Student: The target is a CDC48 N-terminal subdomain-containing protein from Thermoproteaceae, possibly a single domain of it: MSEGKPSESKPARKLLIPSFLTPSGIRPEEKRERRERRLRIRRRSDVDEGKAKMNPETMKELEIRDKVEVVLVGGGSRERRYVFTVIPSEDVPRNEVWCNEEEMRRLGVADNSIATVRAPRE

The starting binder is a nanobody, numbered sequentially along its chain: EVQLLESGGGLVQPGGSLRLSCAASGRTSGIYAMAWFRQAPGKERELVSEINIFDDIKYADSVKGRFTISRDNSKNTLYLQMNSLKPEDTAVYYCNAIVYRSGKPVHYWGQGTLVTVSS

The predicted pose of the binder on its target:
Amino acid sequence: MSEGKPSESKPARKLLIPSFLTPSGIRPEEKRERRERRLRIRRRSDVDEGKAKMNPETMKELEIRDKVEVVLVGGGSRERRYVFTVIPSEDVPRNEVWCNEEEMRRLGVADNSIATVRAPRE
Amino acid sequence: EVQLLESGGGLVQPGGSLRLSCAASGRTSGIYAMAWFRQAPGKERELVSEINIFDDIKYADSVKGRFTISRDNSKNTLYLQMNSLKPEDTAVYYCNAIVYRSGKPVHYWGQGTLVTVSS
């Protein structure tokens, strides 16, 4: 099967500019979007400040190795982004990320808040 | 909770090859890393190779270039391909799985498989 069962799209080919006419010296490298998931934050006393515990399967699926970015949207659509050192633990449910109770309280993050979780930018 | 069963050991001549297997069963979804260790008579158990869930791999210096660790996730099986074997590779080889509980590593061990490299 050559690609595209949908032959409806092929006649619209606007092949009026060959690829060699692209601006020289500029080839944007293709960047893969960071995998992310919305997870429930749990405030826990058994997580040290600056750290977050995560299920190893979730870490693998999101390609999170040693640090995790936790993103919360505040009023007015302003994002707040926090980075923690991640500690694997099978005790953590796959849909949760466990964070230090005192740290979350200082940041104004309620227990059971939903946040976007992903690997931090390089 | 995690059970490990090694196989593939035996007697081999220097320069030969063997492939070890370790089948994991039980609560394997929590495994963070798996490893091969070995213990020669009269010596302490030492790490041979480790692979984690991200496929980051470590080898002991004494086996680099000769041994290759790999795994088959569909079979929950860890492998060690051992090439260019030397008499000093003679040991009981142990499979090890690392699971983190409460943020601390917990190790599970197999019973081991004997590899003898001898003329």
């Amino acid at each position: 099967m050559s690609e595209g069962k949908p032959s409806e799209s092929k006649p619209a080919r606007k092949l009026l500019i060959p690829s060699f006419l692209t601006p020289s010296g500029i080839r944007p490298e293709e960047k893969r979007e960071r995998r992310e998931r919305r997870l429930r934050i749990r405030r826990r006393s058994d997580v040290d400040e600056g750290k977050a515990k995560m299920n190893p399967e979730t870490m693998k699926e999101l390609e999170i190795r040693d640090k995790v970015e936790v993103v919360l949207v505040g009023g007015g659509s302003r994002e707040r982004r926090y980075v923690f050192t991640v500690i694997p633990s099978e005790d953590v449910p796959r849909n949760e990320v466990w964070c230090n109770e005192e740290e979350m309280r200082r940041l104004g993050v309620a227990d059971n808040s939903i946040a976007t979780v992903r690997a931090p930018r390089e | 909770e995690v059970q490990l069963l090694e196989s593939g050991g035996g007697l081999v001549q220097p320069g030969g090859s063997l492939r070890l297997s370790c089948a994991a069963s039980g609560r394997t979804s929590g495994i963070y890393a798996m490893a091969w260790f070995r213990q020669a008579p009269g010596k302490e158990r030492e790490l041979v190779s480790e692979i984690n869930i991200f496929d980051d791999i470590k080898y002991a210096d004494s086996v680099k270039g000769r041994f290759t660790i790999s795994r088959d996730n569909s079979k929950n099986t860890l492998y060690l391909q051992m090439n260019s074997l030397k008499p000093e590779d003679t040991a009981v080889y142990y499979c090890n799985a690392i699971v983190y509980r409460s943020g601390k590593p917990v190790h599970y061990w197999g019973q081991g498989t004997l590899v003898t490299v001898s003329s």

How does it sit?

Tutor: All the structures and binding outcomes we discuss are computed, and none is measured. In the binder's CDR2, Ile53 and Phe54 lie against a target helix and the following loop, while Asp56 pairs with target Arg65. CDR3 follows target residues Pro88 to Asp91. From CDR1, Tyr32 rests on target Pro88 and Arg27 forms a salt bridge with target Glu90.

Student: Binder Phe54 touches target Met59, Glu63, Ile64 and Arg65. Does the Phe54→Tyr mutant lose or gain affinity relative to our reference, the starting design?

Tutor: It is predicted to lose a great deal, and no reliable pose emerges. The added hydroxyl may lack room or a hydrogen-bond partner.

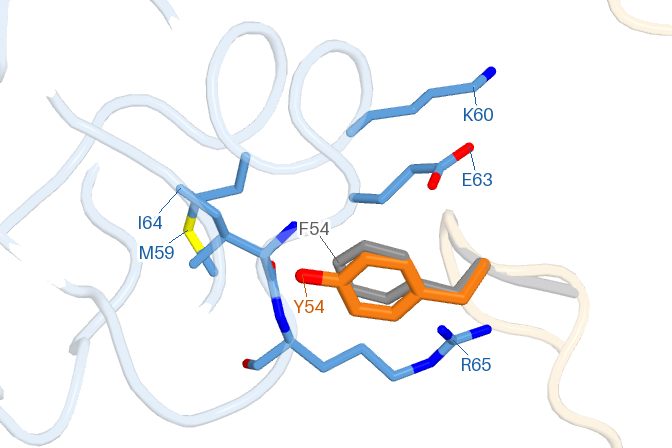
Phe54→Tyr is overlaid on the reference pose, with the old side chain gray, the new one orange, and target Met59, Lys60 and Glu63 to Arg65 blue. Each close-up shows one of several predicted models, with close polar atoms joined by dashes; the text goes by what most predictions agree on, which may be fewer bonds.

Student: Binder Arg101 lies against target Glu90 in a salt bridge. True or false: Arg101→Asp would boost affinity.

Tutor: False; predicted affinity falls sharply, and the binder's placement becomes uncertain. A carboxylate here probably repels Glu90.

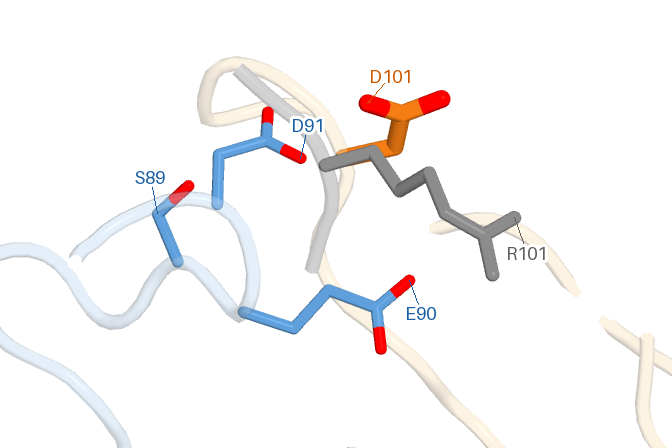
Arg101→Asp is overlaid on the reference pose beside target Ser89, Glu90 and Asp91.

Student: Binder Ile53 rests on target Pro56 and Lys60. Following Ile53→Gly, how does binding compare?

Tutor: The mutant is predicted to bind far worse than the reference, with no dependable pose. Glycine likely gives up nonpolar contact with the helix and loosens CDR2.

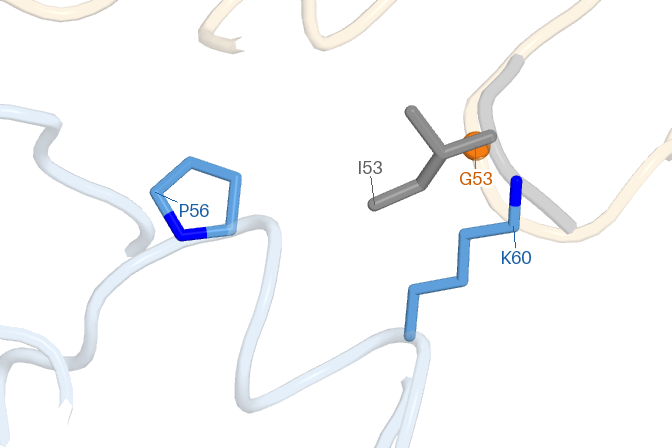
Ile53→Gly is overlaid on the reference pose beside target Pro56 and Lys60.

Student: Binder Tyr100 leans on target Pro88, and its backbone hydrogen-bonds to that of target Glu90. With Tyr100→His, would the complex be more or less stable?

Tutor: Less stable in the model. Histidine keeps both contacts, though its smaller, more polar ring may cover the proline less well.

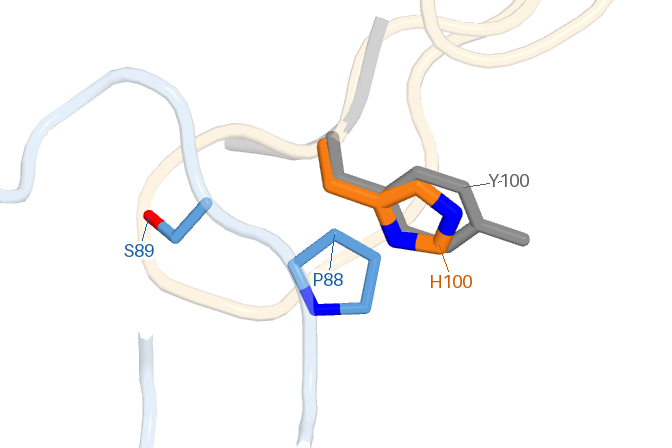
Tyr100→His is shown with target Pro88 and Ser89.

Student: Binder Val99 touches target Glu90. Does Val99→Asp bring a gain or a loss in affinity?

Tutor: A large predicted loss, with no convincing arrangement of the complex. The likely trouble is a negative charge placed next to Glu90.

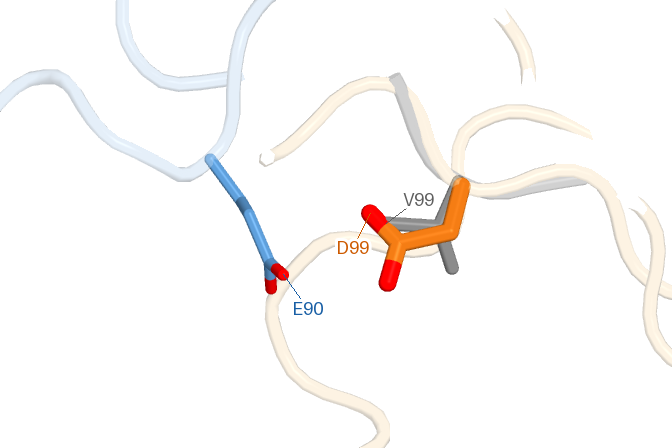
Val99→Asp is overlaid on the reference pose beside target Glu90.

Student: Back to binder Phe54, lying between target Met59 and the Glu63 to Arg65 loop. True or false: Phe54→Gln would raise affinity.

Tutor: False; computed affinity drops steeply, and the pose is unresolved. Together with the tyrosine result, this suggests the patch prefers a wholly nonpolar side chain.

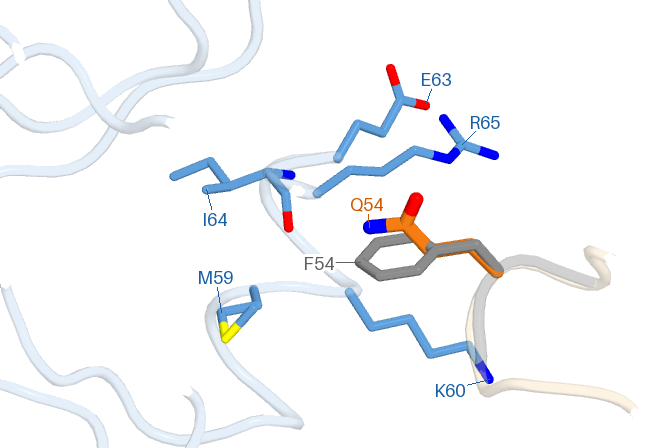
Phe54→Gln is overlaid on the reference pose beside target Met59, Lys60 and Glu63 to Arg65.

Student: Binder Ser102 makes backbone hydrogen bonds with target Ser89 and Asp91. How does Ser102→Arg compare with the reference?

Tutor: It is predicted to bind comparably, so the reference stays. Both hydrogen bonds persist, perhaps because they rely on the main chain, while binder Val99 loses its contact with target Glu90.

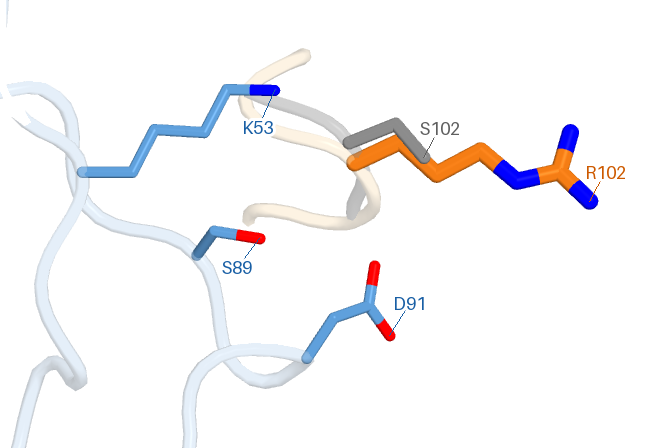
Ser102→Arg is shown with target Lys53, Ser89 and Asp91.

Student: Take that same serine, bonded to target Ser89 and Asp91. Would Ser102→Ala make the complex more or less stable?

Tutor: Much less stable, according to the prediction, and no trustworthy pose remains. Since arginine is tolerated, losing the hydroxyl cannot be the whole story, and the contacts leave this unexplained.

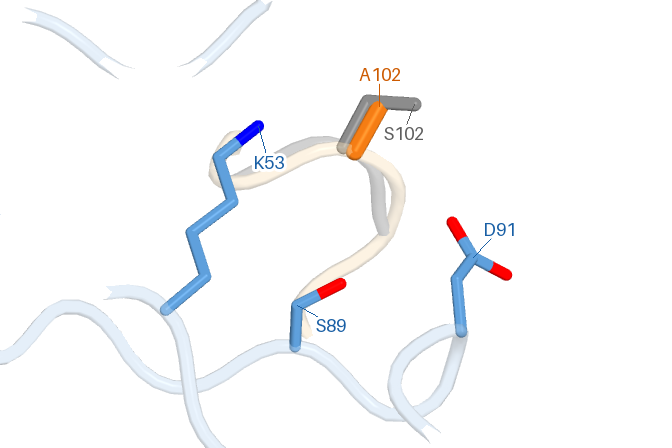
Ser102→Ala is shown with target Lys53, Ser89 and Asp91.

Student: Binder Ser29 only grazes target Glu57. Does the Ser29→Asp mutant lose or gain affinity?

Tutor: It loses predicted affinity. The contact stays marginal, but two nearby carboxylates could repel without much direct contact.

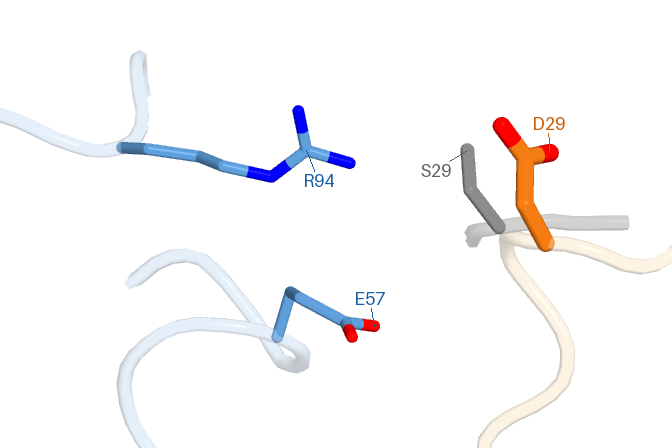
Ser29→Asp is shown with target Glu57 and Arg94.

Student: Consider binder Arg101 again, with its salt bridge to target Glu90. True or false: Arg101→Lys would boost affinity.

Tutor: True, predicted affinity goes up, and this mutant becomes the reference. Lysine still lies against Glu90, but the salt bridge is gone, so the contacts don't explain the gain. Perhaps a slimmer side chain fits better while keeping positive charge nearby.

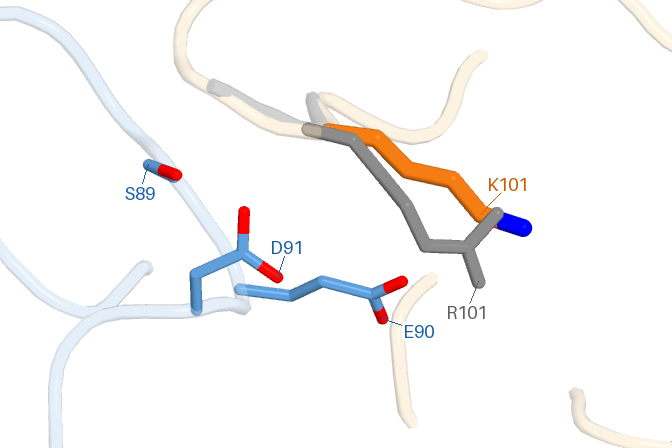
Arg101→Lys is shown with target Ser89, Glu90 and Asp91.

Student: Binder Gly30 hardly reaches target Glu90. After Gly30→Lys, how does binding compare with the new reference?

Tutor: It is predicted to be worse, even though the lysine meets Glu90 and forms a salt bridge. Losing glycine's backbone freedom may cost CDR1 more than the pairing returns.

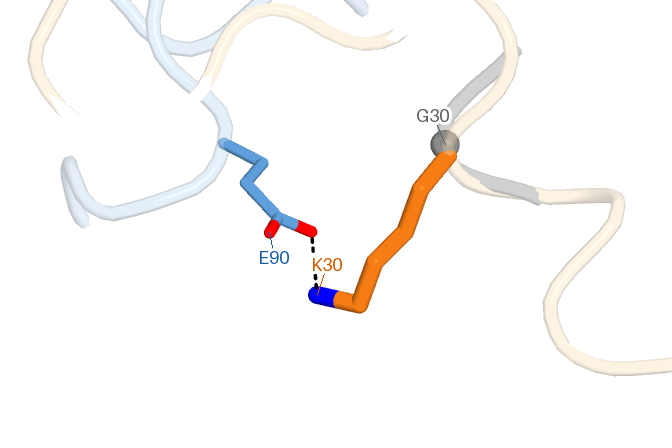
Gly30→Lys is shown with target Glu90.

Student: Binder Tyr100 still rests on target Pro88 and shares a backbone hydrogen bond with target Glu90. Would Tyr100→Ser leave the complex more or less stable?

Tutor: Far less stable in the model, which cannot place the binder with certainty. Serine is probably too small to replace the ring against the proline.

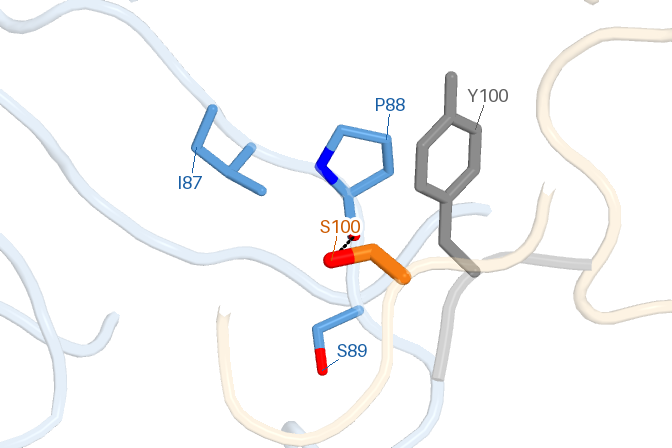
Tyr100→Ser is shown with target Ile87, Pro88 and Ser89.

Student: Starting from those same contacts, does Tyr100→Phe gain or lose affinity?

Tutor: It is predicted to lose affinity, although the Pro88 contact and the backbone bond both survive. Tyrosine's hydroxyl seems to contribute in a way the contacts don't reveal.

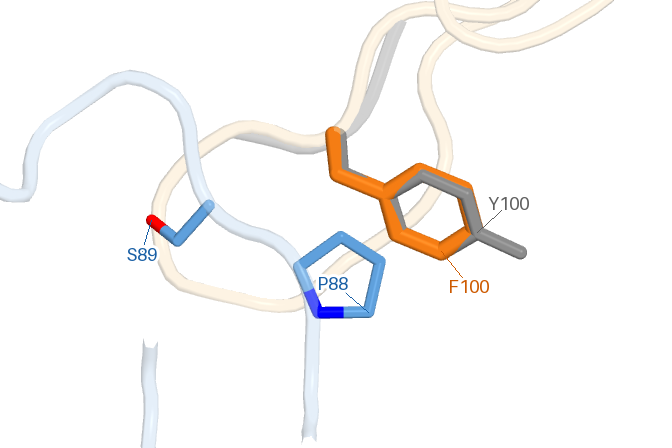
Tyr100→Phe is shown with target Pro88 and Ser89.

Student: In this reference, binder Phe54 touches target Lys60 as well as Met59 and Glu63 to Arg65. True or false: Phe54→Tyr would raise affinity now that the binder carries Lys101.

Tutor: False; expected affinity again falls a long way, with no settled pose. The hydroxyl appears to suit this patch poorly in either background.

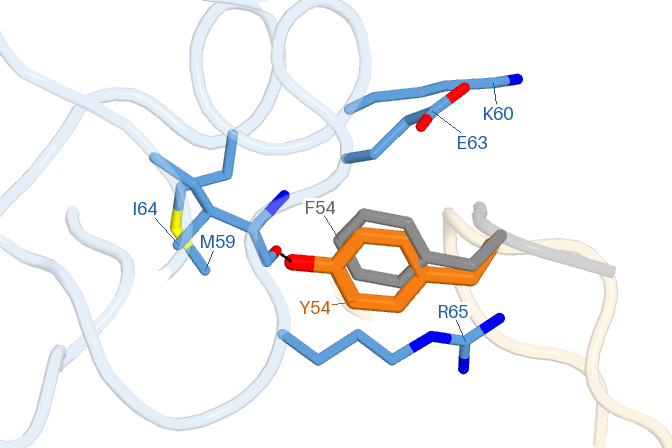
Phe54→Tyr is shown with target Met59, Lys60 and Glu63 to Arg65.

Student: Binder Gly103 makes a backbone hydrogen bond with target Ser89. Following Gly103→Leu, how does the binder compare?

Tutor: Its modelled binding is far worse than the reference's, and its position is unclear. Leucine may crowd the interface or prevent a backbone shape that glycine allows.

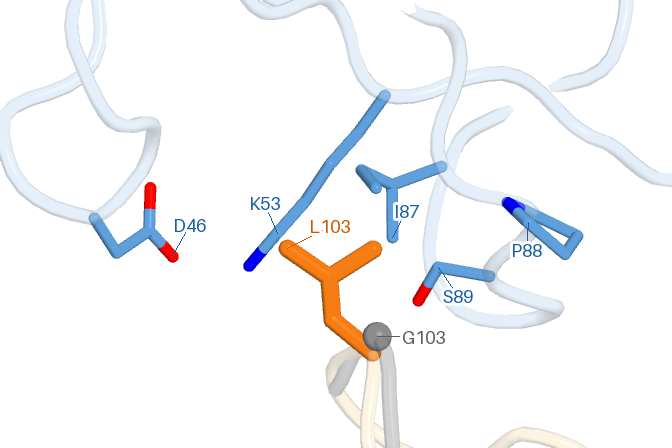
Gly103→Leu is overlaid on the reference pose beside target Asp46, Lys53 and Ile87 to Ser89.

Student: Binder Val99 sits against target Glu90. If Val99→Arg goes in, is the complex more or less stable?

Tutor: It is predicted to be more stable, and this mutant becomes the reference. Arg99 keeps the contact and adds a salt bridge to Glu90, while binder Lys101 no longer rests on that residue. Charge complementarity is the likely reason, which also fits the large loss with aspartate here.

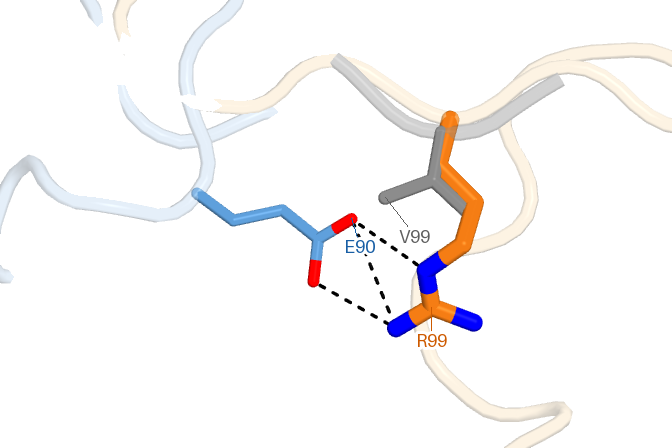
Val99→Arg is shown with target Glu90.

Student: Which design is best overall?

Tutor: The one with the mutations Val99→Arg + Arg101→Lys. It is predicted to bind far better than the start, and its interface is modelled with confidence: EVQLLESGGGLVQPGGSLRLSCAASGRTSGIYAMAWFRQAPGKERELVSEINIFDDIKYADSVKGRFTISRDNSKNTLYLQMNSLKPEDTAVYYCNAIRYKSGKPVHYWGQGTLVTVSS

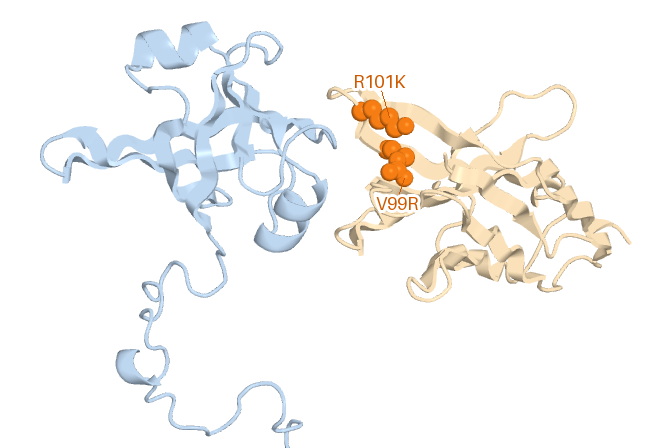
The whole final complex is shown with the target pale blue, the binder pale orange, and binder Arg99 and Lys101 as orange spheres.

Student: So what does this target want from a binder?

Tutor: The predictions favor two areas of contact. In CDR2, they favor nonpolar side chains: Ile53 against target Pro56 and Lys60, and Phe54 between target Met59 and the Glu63 to Arg65 loop. In CDR3, they favor tyrosine at 100 over target Pro88, arginine at 99 paired with target Glu90, and lysine at 101. Binder Ser102 and Gly103 supply backbone hydrogen bonds, with arginine tolerated at 102. Binder Arg27, Tyr32 and Asp56 keep their contacts, though no mutation tests their importance.

The predictions argue against aspartate at binder positions 29, 99 and 101, all near target glutamates, and against polar groups at 54. They also disfavor trimming Ile53 or Tyr100, alanine at 102, and long or bulky replacements for Gly30 and Gly103. Positive charge near target Glu90 has to be well placed: a new salt bridge accompanies a predicted gain at 99 but a predicted loss at 30.